Designing a minibinder against HypA

The target is the hydrogenase nickel incorporation protein HypA from Actinomycetota.

Target sequence: MHEAHTASDLVRTAGVVALDEGAERVVSLTVRVGSLSHIDPESLRHQIEWHAKGTVVEGARVEVETGPPFSVDEPDRHASEVVLVSVDVGS

Starting binder sequence: QLVIDEILQVYRFRLTLEDGKRLEIVAARVRIDGEEYILAVAFEKDDGTLLTEFRMYSEEEVERMLSPQ

In silico complex, binder last:
């Protein structure tokens, strides 16, 4: 499933960076889903929570934002992507 | 000399530490000689000052780091 691979990649990236900076856990994770990505935001959130189990990301608040609608006048350069926006960490 | 075969994914995001300090992170999942790695660097958003050296983690290291105990 496309969401499962993307979710795993996000969790691993956020987790590794958090640990490298000396944190004990991830408190919140914000991602943005491009309007043309074909990824359902709710499905992605659930997959992130699933892949977070057993890692420093477990229990983090997961926020999934939707990118802007596609427009030929002002195209979103991330329209087909899932992007990581922010990670908050703690102890 | 490091030669990257393929850049699989790039993330740029804000990392907020427990004390409220904010870092800008660029992390990439790449392939080198058929093996996947996560590369990462942190810098200050306002002036772009590099805060960390370039870091590189193999798939094995990532799994070990993320596993409880």
């Amino acid at each position: 499933m496309h969401e499962a691979h993307t979710a795993s990649d996000l969790v691993r990236t956020a987790g590794v960076v958090a640990l490298d900076e000396g944190a004990e856990r991830v408190v919140s994770l914000t991602v943005r889903v491009g309007s043309l990505s074909h990824i359902d935001p709710e499905s992605l959130r659930h997959q992130i929570e699933w892949h977070a189990k057993g890692t420093v990301v477990e229990g983090a608040r997961v926020e999934v934002e939707t990118g802007p609608p596609f427009s030929v006048d002002e195209p979103d350069r991330h329209a087909s992507e899932v992007v990581l926006v922010s990670v908050d960490v703690g102890s | 000399q490091l030669v990257i075969d393929e850049i699989l994914q790039v993330y740029r995001f804000r990392l907020t530490l427990e004390d409220g300090k904010r870092l800008e992170i660029v992390a990439a999942r790449v392939r080198i000689d058929g093996e996947e790695y996560i590369l990462a660097v942190a810098f200050e958003k306002d002036d772009g000052t590099l805060l960390t050296e370039f870091r590189m983690y193999s798939e094995e290291e990532v799994e070990r780091m993320l596993s409880p105990q």

All structures and binding effects described here are computed, not measured in a laboratory.

Is the A27L+E63D variant expected to keep, gain or lose binding to the target?

Prediction: Likely to lose a great deal, so the starting design remains the incumbent, the best so far. Binder A27 grazes target T13 and V17, whereas leucine presses against T13; binder position 63 keeps its salt bridge to target R12. Crowding by leucine is plausible, but this step cannot separate the replacements.

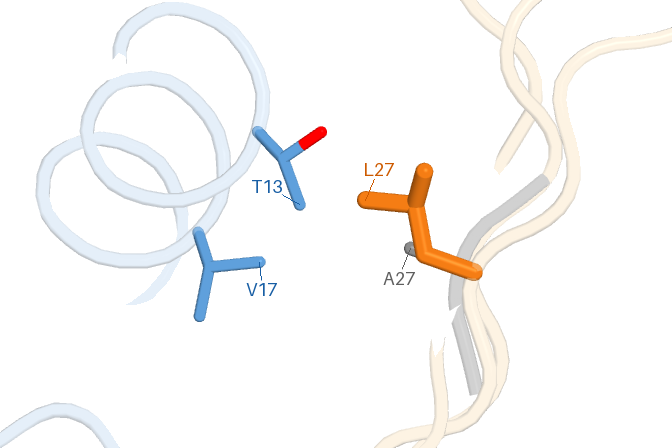
A27L beside target T13 and V17, with the old side chain gray, the new one orange and target residues blue. In every panel, a dashed line is a polar contact in that particular model; the discussion ignores those that don't recur across predictions.

If T49R were made, would binding suffer?

Prediction: No, it would hold steady. Neither residue at this binder loop position makes lasting contact with the target. As with every tie, the incumbent stays.

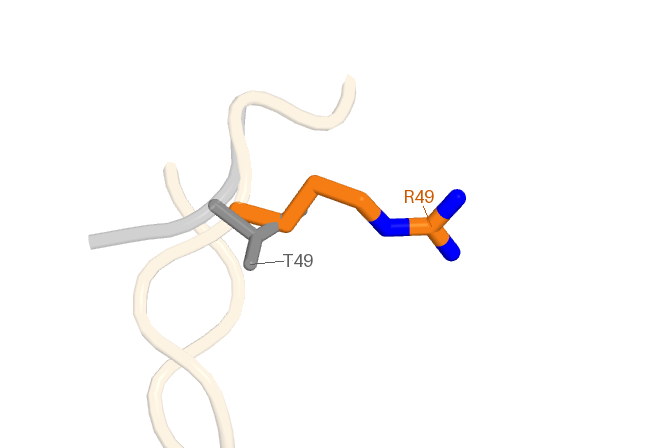
T49R, with no target residue close enough to draw.

Does Y11I reduce the binder's affinity?

Prediction: Yes, affinity seems to decrease. Y11, on the binder's first strand, hydrogen-bonds to target D9 and lies against D9, L10, T13 and L84. Isoleucine, shorter and without a hydroxyl, reaches only T13 and L84, which probably explains the loss. Tyrosine stays.

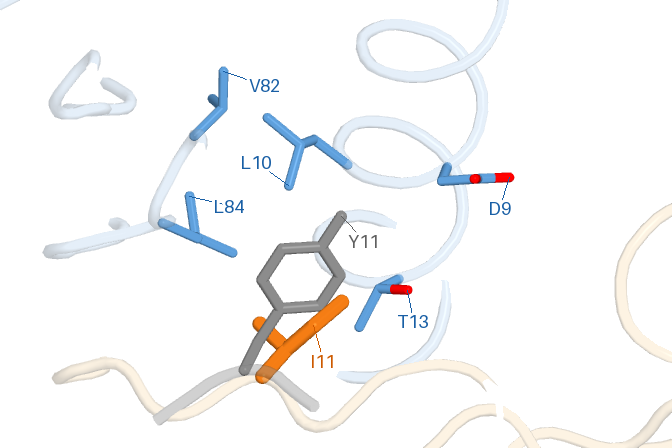
Y11I among target D9, L10, T13, V82 and L84.

Should we expect I25M to keep, gain or lose binding?

Prediction: Likely to keep it. Both side chains rest on target V17 from the binder's second strand, suggesting that either hydrophobic shape serves.

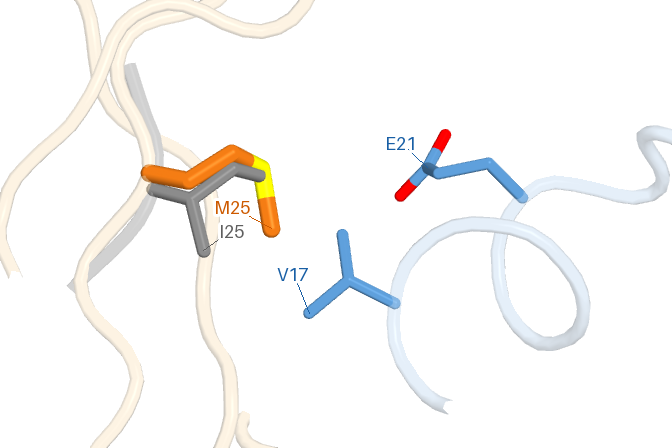
I25M near target V17 and E21.

If R29W were made, would binding suffer?

Prediction: No, binding would actually improve. On the binder's second strand, arginine's salt bridge to target D9 gives way to a tryptophan that lies against target R12 and hydrogen-bonds to T13. Binder F13 and I38 also settle onto target T13, although binder Y11 loses its hydrogen bond to D9. Closer packing along the target helix appears to outweigh the lost polar contacts. This variant becomes the incumbent.

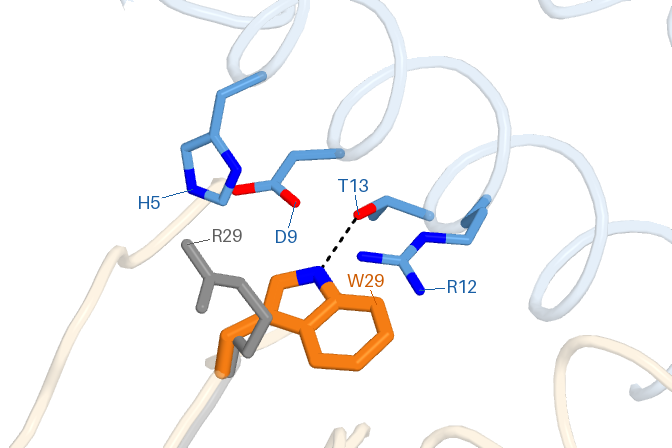
R29W with target H5, D9, R12 and T13.

Does L17K reduce affinity?

Prediction: No, affinity seems steady. Binder L17, on the first strand, only brushes target E21 and V89, while lysine forms a salt bridge with E21. That gain may be offset as binder L15 shifts from target E21 and V87 to V89, and binder T16 loses its hydrogen bond to target D88.

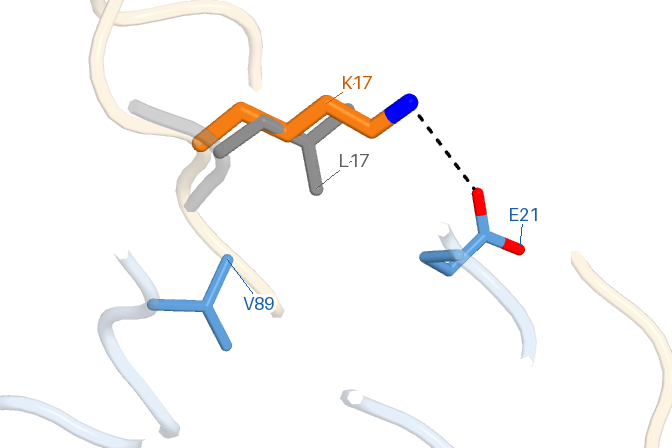
L17K beside target E21 and V89.

Is Q9N expected to keep, gain or lose binding?

Prediction: Likely to keep it. Binder Q9, on the first strand, has no stable target partner. Asparagine hydrogen-bonds to target D9, and binder Y11 regains its own bond there. Such bonds compete with water, perhaps explaining why they add little.

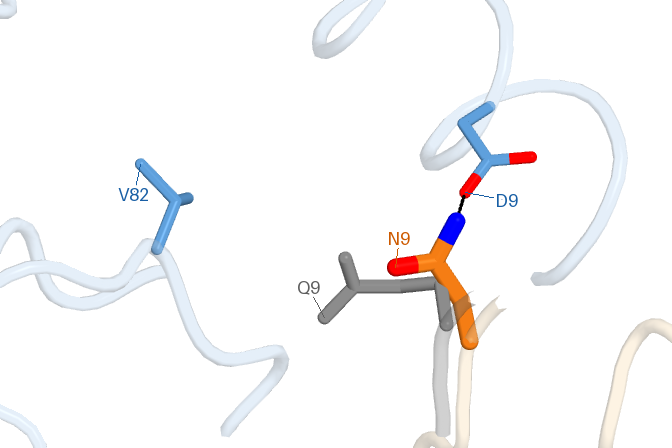
Q9N near target D9 and V82.

If Q9E were made, would binding suffer?

Prediction: Yes, binding would suffer badly. The variant cannot be placed reliably on the target, so its contacts are unknown. Since neutral glutamine and asparagine both serve, repulsion from target D9 is a reasonable guess. The incumbent stands.

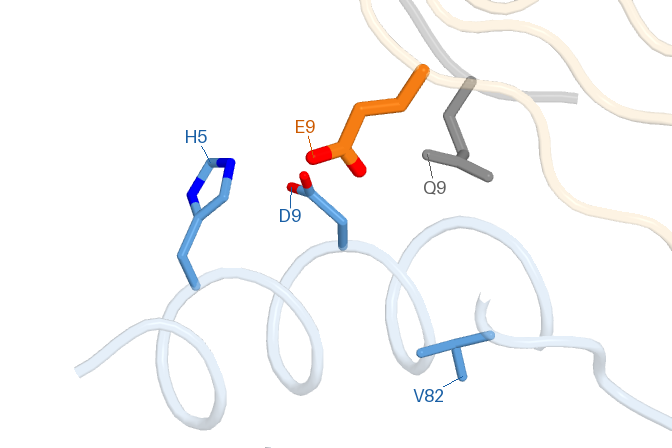
Q9E with target H5, D9 and V82.

Does W29R+P68I reduce affinity?

Prediction: Yes, affinity seems to decrease. Binder loop residue P68 touches target G54; isoleucine adds a backbone hydrogen bond there and reaches target T55. Arginine recovers its salt bridge to target D9, but the packing around target R12 and T13 that came with tryptophan disappears. The loop's gains apparently cannot compensate, and neither replacement is kept.

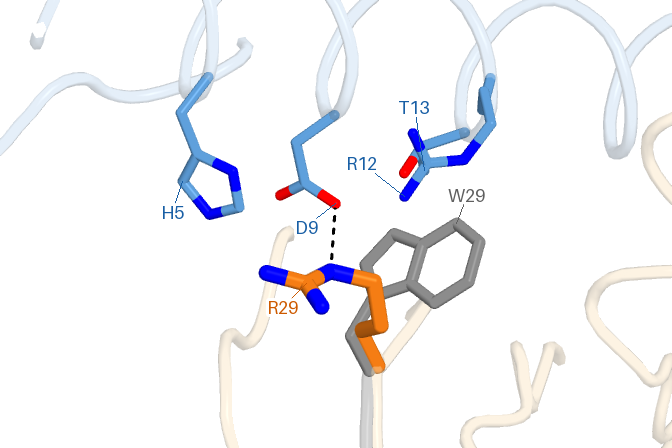
W29R with target H5, D9, R12 and T13.

Would you expect E18K+W29R to keep, gain or lose binding?

Prediction: Likely to lose it heavily. In a binder loop, lysine touches target V89, G90 and S91 but lacks glutamate's hydrogen bond to S91. Arginine again trades tryptophan's contacts for a salt bridge to target D9. The drop exceeds what undoing R29W should cost, so E18K probably contributes. Both are discarded.

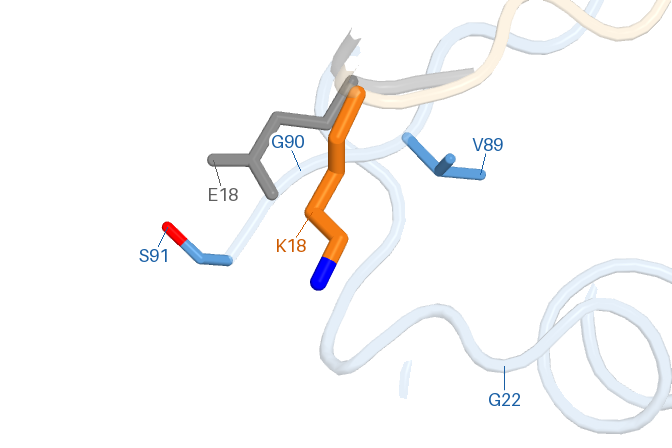
E18K near target G22, V89, G90 and S91.

If F13L+L15E were made, would binding suffer?

Prediction: Yes, severely, and no dependable bound arrangement emerges. On the incumbent's first strand, F13 nestles among target T13, V17, L84, V85 and V87, while L15 meets target E21 and V87. Shrinking the ring could leave a cavity, and glutamate could repel E21; either might be responsible. Neither is retained.

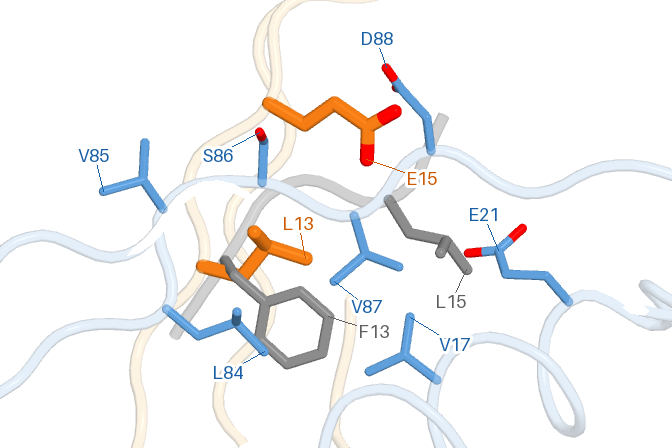
F13L+L15E facing target V17, E21 and L84 through D88.

Does L15Y reduce affinity?

Prediction: Yes, affinity seems to fall sharply. Binder L15 sits between the target's helix and strand, against E21 and V87, and with tyrosine the binder's placement becomes uncertain. The space may not accept a larger, more polar side chain, so leucine stays.

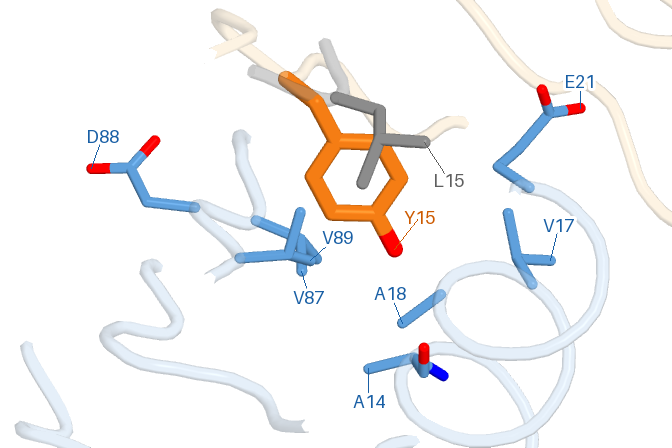
L15Y laid onto the earlier design's pose, with target residues including V17, E21, V87 and V89.

Is L15R+A27N expected to keep, gain or lose binding?

Prediction: Likely to lose much of it. No trustworthy complex is found. Arginine would bring charge to leucine's place beside target V87, and asparagine polar bulk where alanine skims target T13. Burying either could be costly, and the incumbent stands.

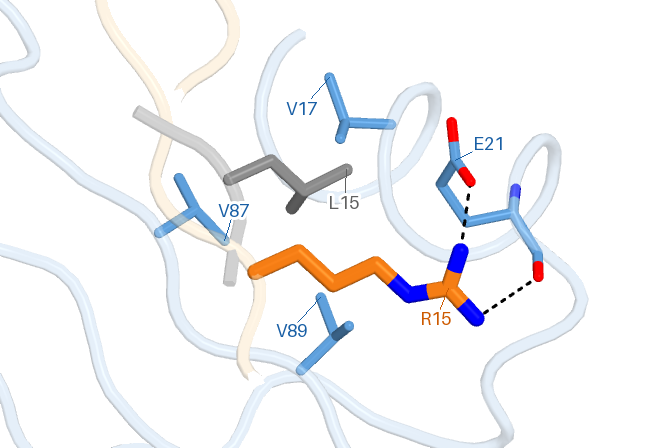
L15R with target V17, E21, V87 and V89.

If R14E were made, would binding suffer?

Prediction: No, it would hold steady. Binder position 14 loses its contact with target S86 but keeps its backbone hydrogen bonds to target V85 and V87. Strands pair through their backbones, which likely explains why reversing the charge is tolerated.

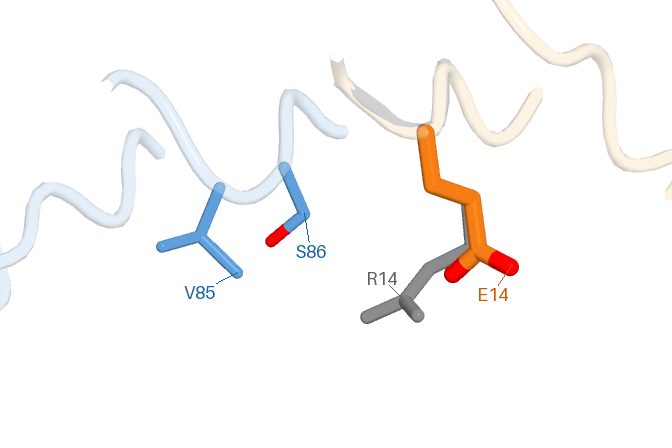
R14E beside target V85 and S86.

Does R14F+P68M reduce affinity?

Prediction: No, affinity seems steady. Phenylalanine likewise preserves the strand pairing while letting go of target S86, and methionine gives up proline's contact with target G54. Neither lost contact appears essential.

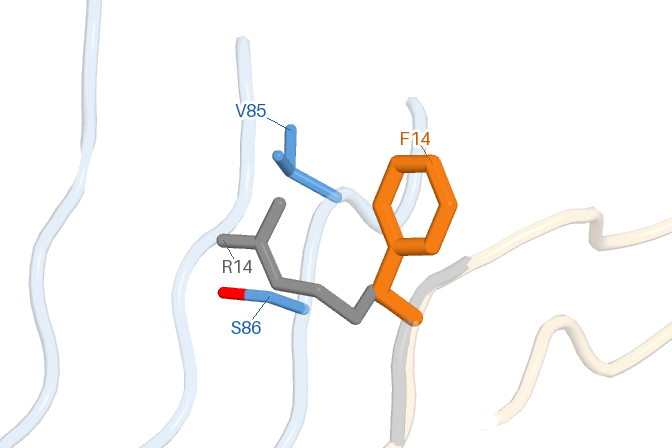
R14F beside target V85 and S86.

Should A40I+L51A keep, gain or lose binding?

Prediction: Likely to gain binding. A40, on the binder's third strand, scarcely reaches target V17, whereas isoleucine fits against V17 and D20; binder L15 also picks up target V89. Binder loop position 51 has no lasting target contact before or after. Filling a gap beside the target helix is the likelier explanation, though neither replacement is tested alone. Both enter the new incumbent.

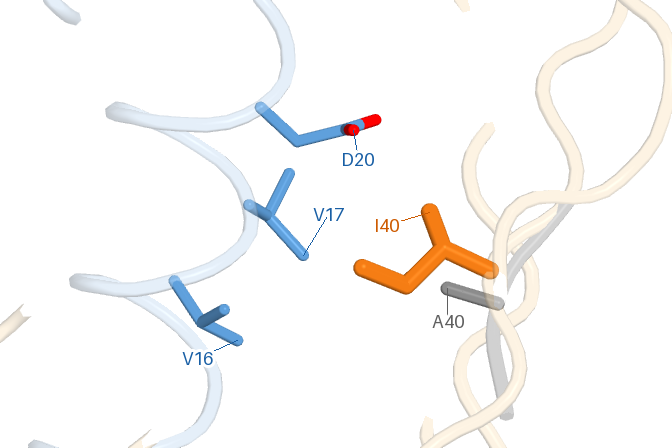
A40I facing target V16, V17 and D20.

If Q9K+R55S were made, would binding suffer?

Prediction: No, it would hold steady. Lysine just reaches target E81 and V82, where glutamine had no partner. On the binder's fourth strand, serine replaces arginine's salt bridge and packing at target D20 with a hydrogen bond, which may suffice.

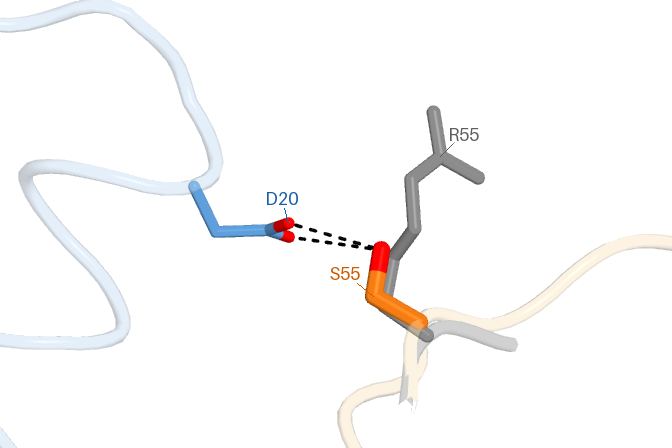
R55S beside target D20.

Does L66H reduce affinity?

Prediction: Yes, affinity seems to decrease. L66, on the binder's helix, leans on target R12, G15 and T55. Histidine keeps these, adds target V16 and hydrogen-bonds to the R12 backbone, while binder F13 slips off target T13. The contacts do not clearly explain the loss; burying a polar ring may be the cost. Leucine stays.

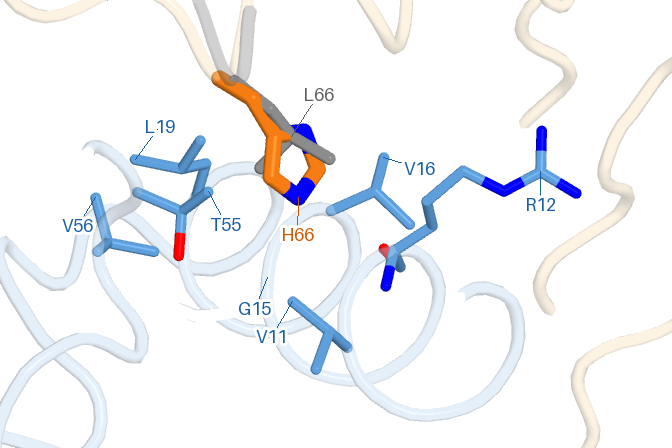
L66H among target residues including R12, G15, V16 and T55.

Is Q1H+R14E expected to keep, gain or lose binding?

Prediction: Likely to keep it. Binder position 1 has no persistent target contact in either form, and glutamate again maintains the backbone pairing with target V85 and V87. The incumbent is unchanged.

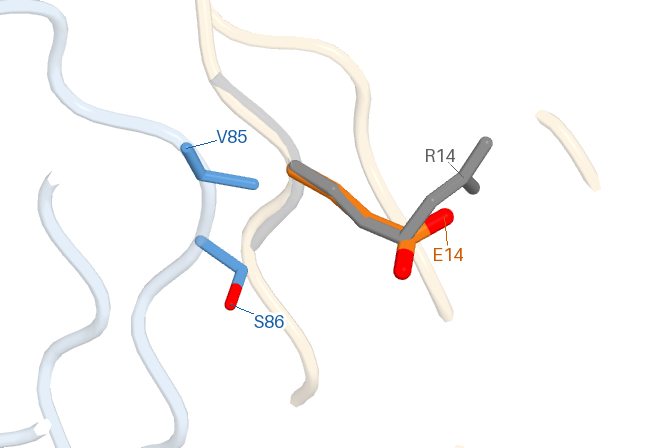
R14E with target V85 and S86.

The best design overall carries R29W+A40I+L51A. It is predicted to bind far better than the start, with a confidently modelled interface.

Final binder sequence: QLVIDEILQVYRFRLTLEDGKRLEIVAAWVRIDGEEYILIVAFEKDDGTLATEFRMYSEEEVERMLSPQ

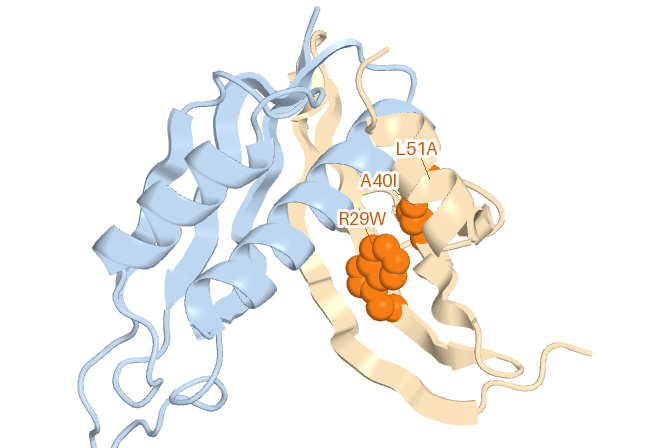
The final complex, target pale blue and binder pale orange, with side chains that differ from the start as orange spheres.

What, then, does this target want? The predictions favor a binder strand that pairs with target V85 through V89, using the backbone at binder positions 14 and 16; the side chain at 14 can vary widely. Along that binder strand they favor tyrosine at 11, leucine at 15 and probably phenylalanine at 13, set between the target's helix and strand.

Against the target helix, they favor hydrophobic coverage from the binder: tryptophan at 29, leucine at 66, isoleucine or methionine at 25, and probably isoleucine at 40. Binder R55 and Y57 supply polar partners for target D20.

They disfavor glutamate at binder position 9, isoleucine at 11, tyrosine at 15 and histidine at 66. Paired replacements also cast suspicion on charge at 15, lysine at 18 and larger residues at 27. An extra hydrogen bond or salt bridge does not by itself promise better predicted binding.